# Designing a minibinder against a Bacteroidales peptidase S24/S26A/S26B/S26C domain-containing protein

Target sequence: MQCCCYLRFVTIRAGGRSMINRNVPERSINDRDIVGCRIVTSRSHVCWGEVYALATYDGIMIKKIEESDKEGCIKCIPFNNEEGFNPYDVPVNEIYDWALVVGVVSVKAWI

Starting binder: QRTYSFKELIKEFEKIRKALQRKKEGTFSLVFEDKETKRLIRISFRYNENVTIEDIVEFMKEVLRILEEELQ

A model of the two together, with the target as the first chain:
């Protein structure tokens, strides 16, 4: 049992400013970046402290994931601690798919 | 040219693979410039107990595919 895990790799395009990290630019996920992810099938083996792409009814979000004090929830943490972005809880039952973020590609014009 | 850009990226991936064989955890980043289009390309990823070498190899394959299409 091994080949199926490699076939569950996806890329998504990041949106917004919540994962911008000016203090550690190599970890930053900027607007329009391409994010490579491994789709995971088990919620009981969450890699706390890692960045995930989460599919919800309202769309896909990319956040750092930590344990929550609120039962049935996870804590979603933006890298951007400026501009009014704050951690918040998300009920696990609202998350349909989980993907572990592996890497990011930014293509920028050089000025 | 596009061929030049792919060869340069492949050489950088080989350097990164050597670093990973030393089991050095951390965040890896590379930046190269496509002088023809004046674009800066930043590629970064993590290697740790949760993001494995197999994950990174799959990521690198996708990066090469994306860049081949973008630099067409």
């Amino acid at each position: 049992m091994q080949c199926c895990c490699y076939l569950r790799f996806v890329t998504i395009r990041a949106g917004g400013r919540s994962m911008i990290n000016r203090n550690v630019p190599e970890r930053s996920i900027n607007d329009r970046d391409i994010v490579g992810c491994r789709i995971v099938t088990s919620r009981s083996h969450v890699c706390w402290g890692e960045v995930y792409a989460l599919a919800t009814y309202d769309g896909i979000m990319i956040k750092k994931i930590e344990e929550s004090d609120k039962e049935g929830c996870i804590k979603c943490i933006p890298f951007n601690n400026e501009e009014g972005f704050n951690p918040y809880d998300v009920p696990v039952n609202e998350i349909y798919d989980w993907a572990l973020v592996v890497g990011v590609v930014s293509v920028k014009a050089w000025i | 040219q596009r061929t030049y850009s792919f060869k340069e990226l492949i050489k950088e991936f080989e350097k990164i693979r050597k670093a990973l064989q030393r089991k050095k955890e951390g965040t890896f980043s590379l930046v190269f410039e496509d002088k023809e289009t004046k674009r800066l390309i930043r590629i970064s990823f993590r290697y740790n107990e949760n993001v494995t070498i197999e994950d990174i190899v799959e990521f690198m394959k996708e990066v090469l595919r994306i860049l081949e299409e973008e630099l067409q």

All structures and shifts in binding described here are computed, and no measurement has confirmed them.

## Trial 1: E58R

What does reversing a charge on the binder's second helix do? Predicted affinity is essentially unchanged, so the starting design remains the incumbent. Like glutamate, arginine rests against the target's F9. It also reaches Y6 and L7 and hydrogen-bonds to the L7 backbone, without evident benefit.

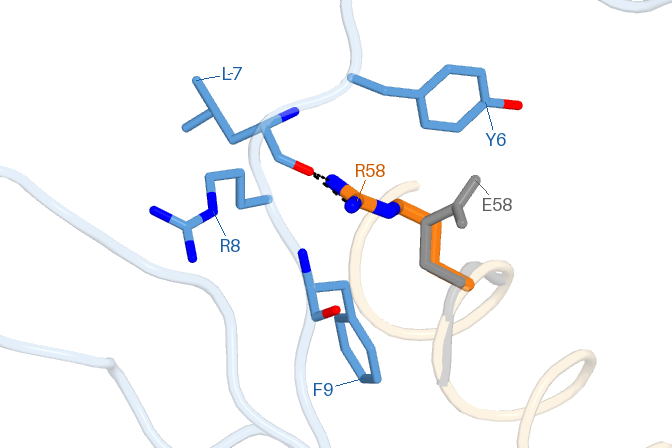
E58R beside target Y6, L7 and F9, with the old side chain gray, the new one orange and target residues blue. In every panel, a dashed line is a polar contact in that particular model; the text goes by what most predictions agree on, which may be fewer bonds.

## Trial 2: R42K

Can lysine replace arginine on the binder's second strand? The two perform alike in silico, and the incumbent stays. Lysine keeps the positive charge and the backbone pairing with target S106, and adds a hydrogen bond to the P25 backbone.

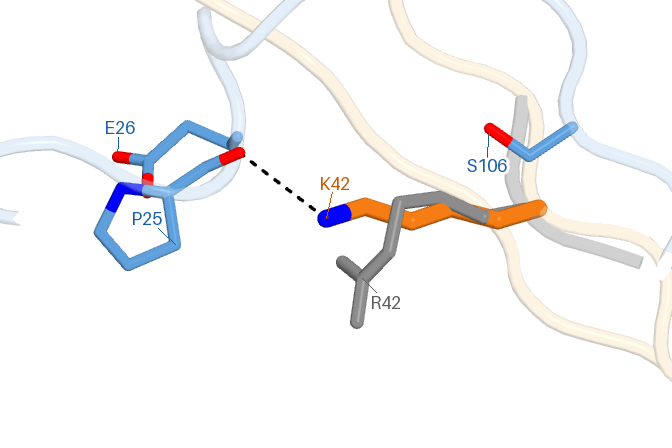
R42K with target P25, E26 and S106.

## Trial 3: L40G/F45Y

How does that strand respond to a glycine and a tyrosine? The pair is strongly disfavored by the calculation. Binder L40 lay against target W110 and paired with K108. Now the strand slips: G40 pairs with W110, R42 with K108 instead of S106, and Y45 meets V105. Losing leucine's bulk may loosen the register, though neither change is isolated.

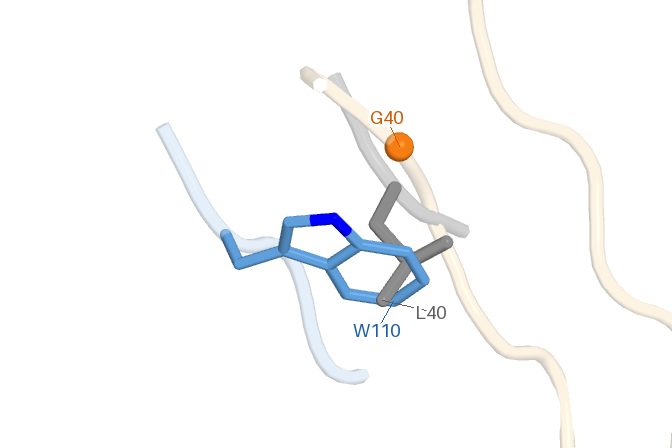
L40G near target W110, with the old binder overlaid on the new pose.

## Trial 4: D55S

What if a helix aspartate becomes serine? The calculation is indifferent, and the incumbent stands. A hydrogen bond replaces the salt bridge to target R38, while contact with V102 survives. A short polar side chain apparently suffices.

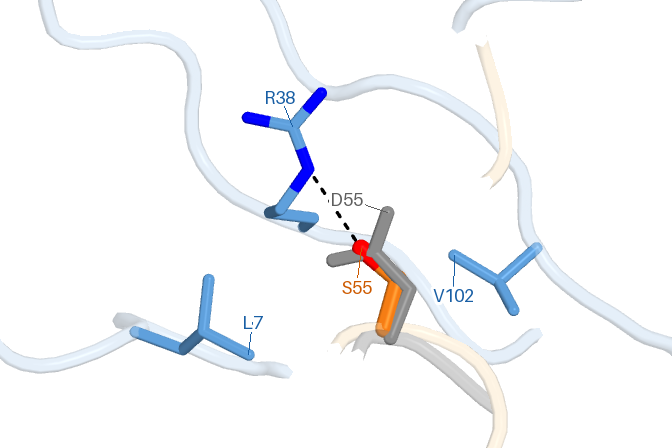
D55S with target R38 and V102.

## Trial 5: E54A/D55E

And if that aspartate grows while its neighbor shrinks? This design is a poorer predicted binder. Position 54 has no lasting target contact either way. E55 keeps the salt bridge to target R38 but leaves V102, hinting that its extra length fits badly.

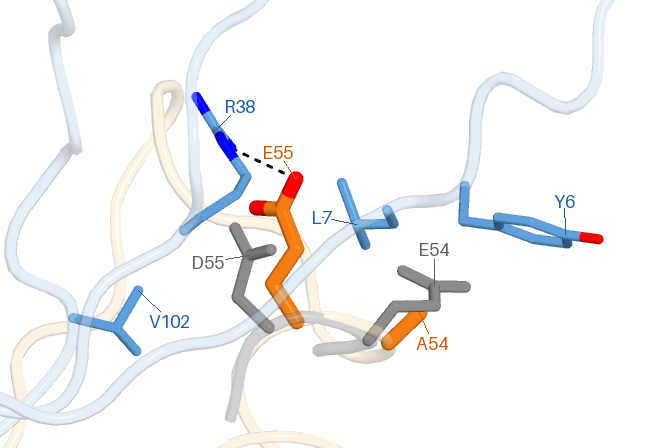
E54A/D55E near target L7, R38 and V102.

## Trial 6: R39D/F59T

How do an acid on the strand and a threonine on the helix fare? Predicted affinity is far lower. D39 keeps target V107 and adds A109. Binder F59 spanned target F9, G36 and V102 through V105, whereas threonine reaches only G36 and V102. Uncovering this hydrophobic patch is a likely cost, although the aspartate may contribute.

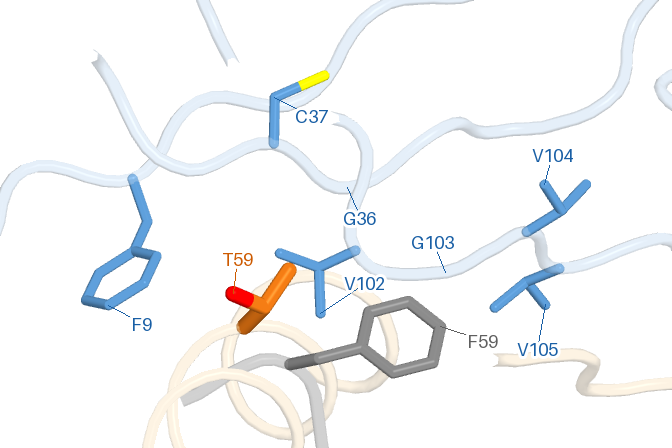
F59T with target F9, G36 and V102 through V105.

## Trial 7: R39F/S44G

What about phenylalanine and glycine in the strand? Together they underperform in silico. F39 adds target A109 to the existing V107 contact. G44 still pairs with V104 but lacks the hydroxyl that bonded to the E26 backbone. That loss, or glycine's flexibility, could be responsible, but F39 cannot be cleared.

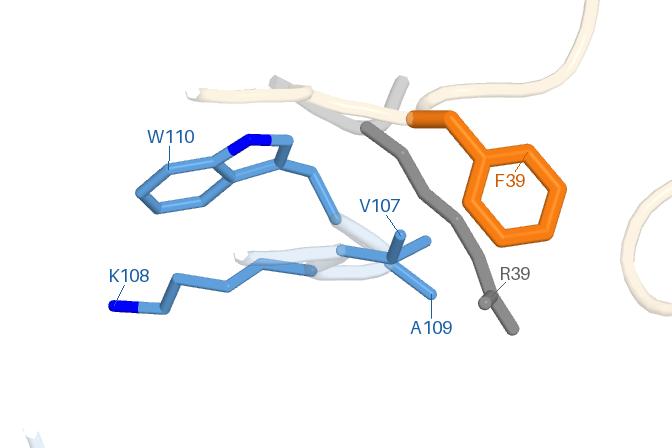
R39F with target V107 through W110.

## Trial 8: L67I

Does exchanging leucine for its isomer in the second helix matter? L67I is predicted to strengthen binding and becomes the incumbent. Neither side chain holds a contact with the target, and binder R46 even loses its backbone bond to target V102. The contacts do not explain the gain; altered packing within the binder is one possibility.

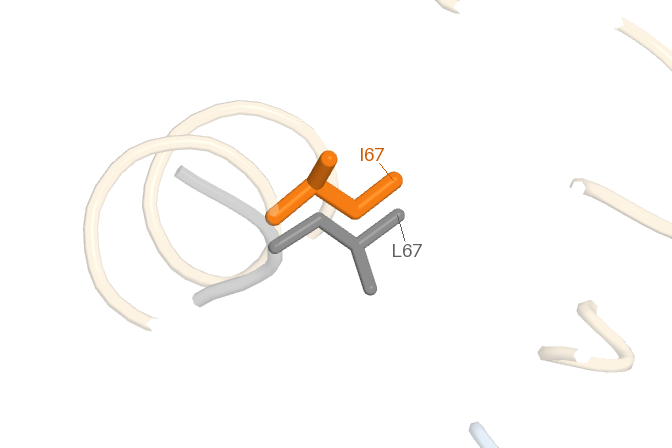
L67I, with no target residue near enough to draw.

## Trial 9: N50K/E58K

How are lysines in the loop and helix received? They underperform the new incumbent badly in silico. Binder N50 hydrogen-bonded to target E50; lysine loses that contact despite its complementary charge. K58 keeps target F9 but leaves L7. Since arginine was tolerated at 58, suspicion falls on the loop change, without proof.

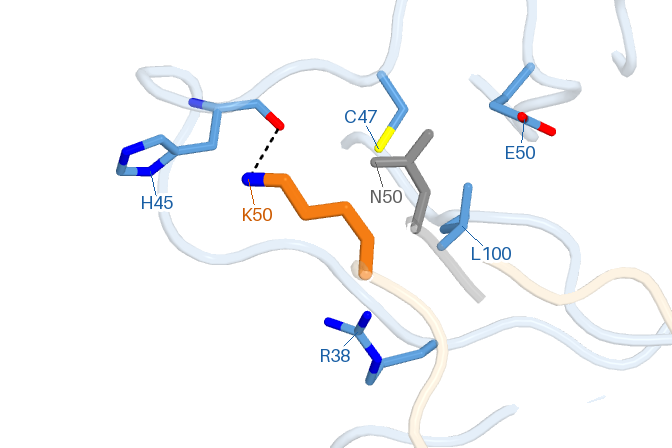
N50K with target R38, C47 and E50.

## Trial 10: D55E

What does glutamate at 55 do alone? It is predicted to weaken binding sharply. As in trial 5, the salt bridge to target R38 persists and the V102 contact disappears; binder V51 also leaves target L100. Given that serine was tolerated, length seems to matter more than charge.

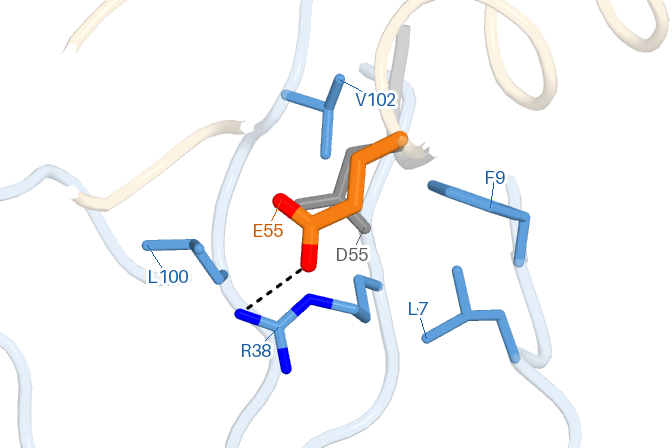
D55E with target R38, L100 and V102.

## Trial 11: V31Y

Does a large aromatic on the first strand make a difference? Predicted affinity holds level, and V31 is retained. Neither residue makes sustained contact with the target. A salt bridge appears between binder R42 and target D33, with no apparent payoff.

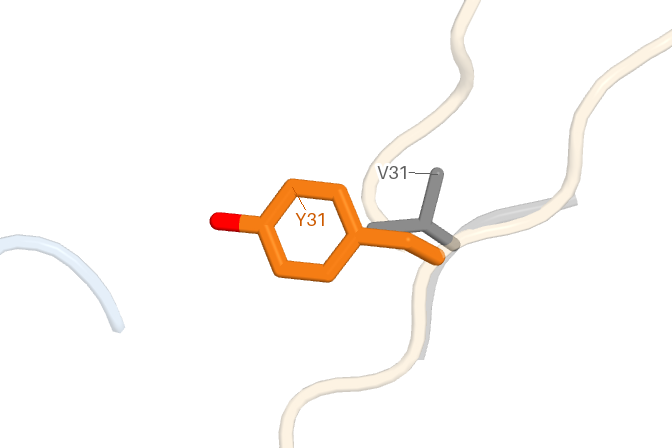
V31Y, with no target residue close enough to show.

## Trial 12: N50K/V51M

Can the loop take longer side chains? The calculation disfavors this pair. K50 touches target E50 and L100 but again loses asparagine's hydrogen bond to E50. M51 keeps V102 and gives up L100. The binder also resettles, its strand slipping as in trial 3. The shorter originals may seat the loop better.

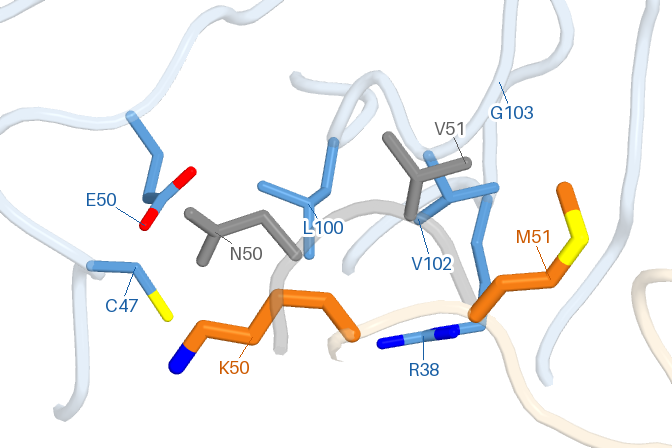
N50K/V51M near target E50, L100 and V102, with the old binder superimposed on the new pose.

## Trial 13: R39Y/I43N

What follows from tyrosine and asparagine on the second strand? The result is a much poorer predicted binder. Y39 touches target V107, as arginine did. Where isoleucine only grazed V104, N43 hydrogen-bonds to its backbone, while the binder's R42 and S44 lose their pairing with target S106 and V104. The amide may compete with strand pairing, though it is not tested alone.

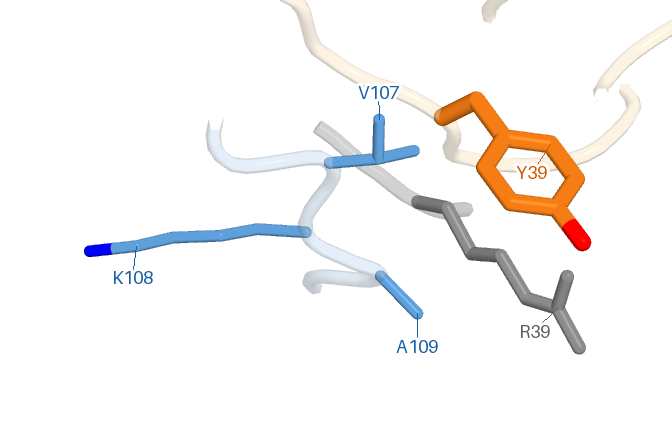
R39Y with target V107, K108 and A109.

## Trial 14: R39L/E54Q

What if two charged residues become neutral? This design outperforms the incumbent in silico and replaces it, carrying L67I along. Position 39 moves from target V107 to K108, binder L40 gains a backbone bond to A109, and binder V31 reaches I111. Q54 loses glutamate's faint contact with target L7. Leucine may suit the nonpolar stem of K108 better than a like-charged arginine, but the credit belongs to the pair.

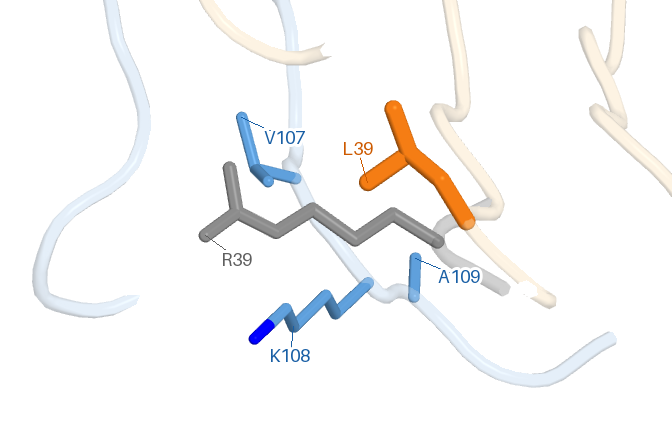
R39L beside target V107, K108 and A109.

## Trial 15: R42E/V63M

How does a charge reversal on the strand combine with methionine on the helix? Predicted affinity drops steeply. E42 keeps the backbone pairing with target S106 but loses arginine's further contacts there, and the recently gained contacts with K108, A109 and I111 vanish. M63 leans more fully on V105. Repulsion from target D33 would fit lysine's tolerance at 42, though methionine may share the blame.

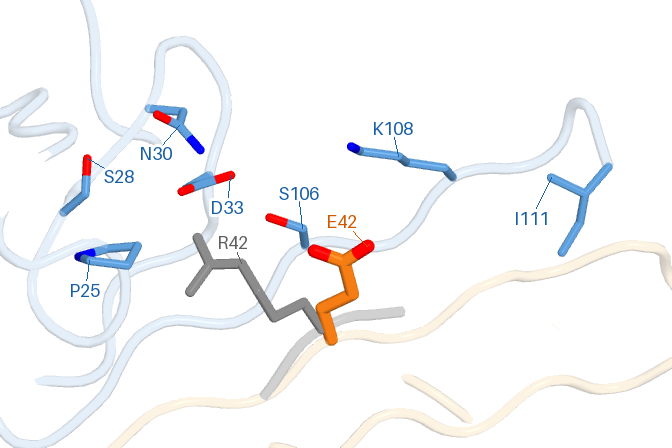
R42E with target D33, S106 and K108.

## Trial 16: I43F

Is there room for phenylalanine at 43? It ties with the incumbent in silico and is not adopted. Isoleucine merely brushed target V104; the ring settles against V105, while binder F59 loses G36. The gain and loss may cancel.

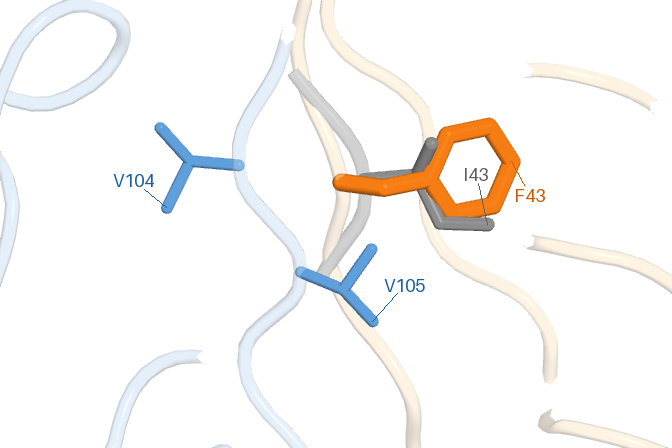
I43F with target V104 and V105.

## Trial 17: E58R

Does arginine at 58 behave differently on the current incumbent? Again predicted affinity barely moves, and glutamate stays. Arginine keeps target F9 and hydrogen-bonds to the Y6 and L7 backbones. The binder loses the newer contacts with K108, A109 and I111, so these alone probably do not decide an outcome.

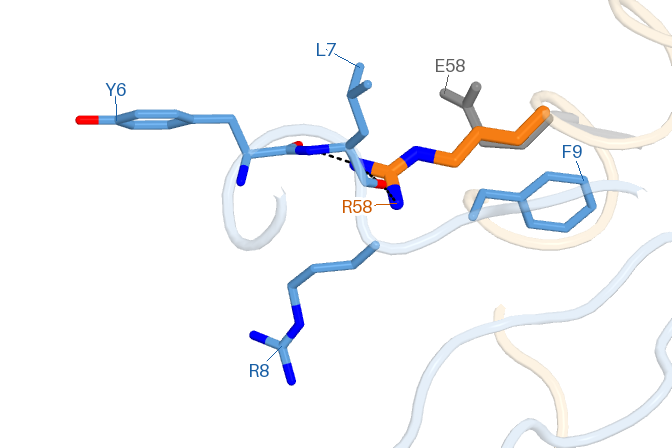
E58R near target Y6, L7 and F9.

## Trial 18: L40Q/E58L

What if a strand position turns polar and a helix position nonpolar? The calculation has no preference, so the incumbent is kept. Q40 still lies against target W110 and pairs with K108, though not with A109. L58 contacts F9 as glutamate did. Both sites seem to accept long side chains of either character.

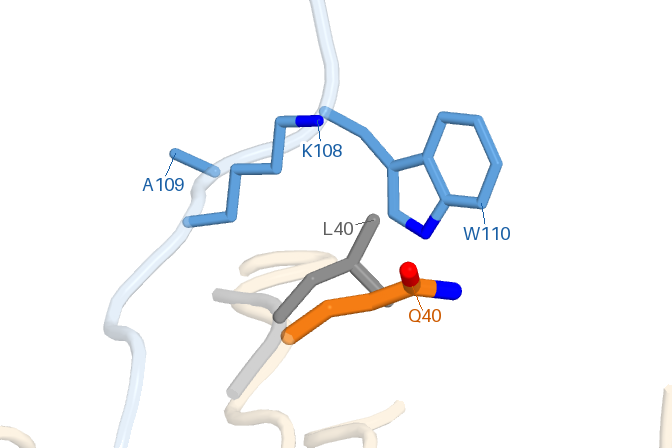
L40Q with target K108, A109 and W110.

## What the target wants

The best design carries R39L/E54Q/L67I and is a far better predicted binder than the start.

Final binder: QRTYSFKELIKEFEKIRKALQRKKEGTFSLVFEDKETKLLIRISFRYNENVTIQDIVEFMKEVLRIIEEELQ

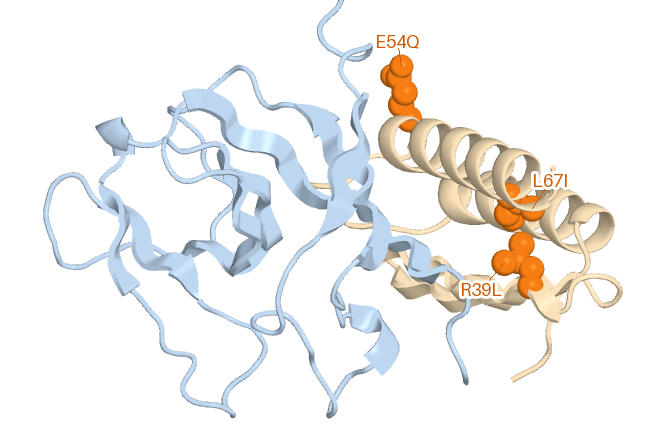
The final complex, with the target pale blue, the binder pale orange and side chains differing from the start as orange spheres.

The predictions favor a binder strand paired with target V104 through A109. Along it, they suggest leucine at 39, a long side chain at 40 against target W110, a basic residue at 42, and serine at 44 for the target's E26 backbone. The binder's R46, N48 and N50 all engage target E50.

On the helix, the favored design lays F59 across the hydrophobic patch around target F9 and V102 through V105, with I66 against target I34 and V105. Position 55 appears to need a short polar residue facing target R38, whereas 58 is permissive. Isoleucine is favored at 67, despite lying away from the target.

The clearest thing to avoid is glutamate at 55. Strand glycines, glutamate at 42, asparagine at 43, lysine at 50 and threonine at 59 are also suspect, though each was disfavored only alongside another change.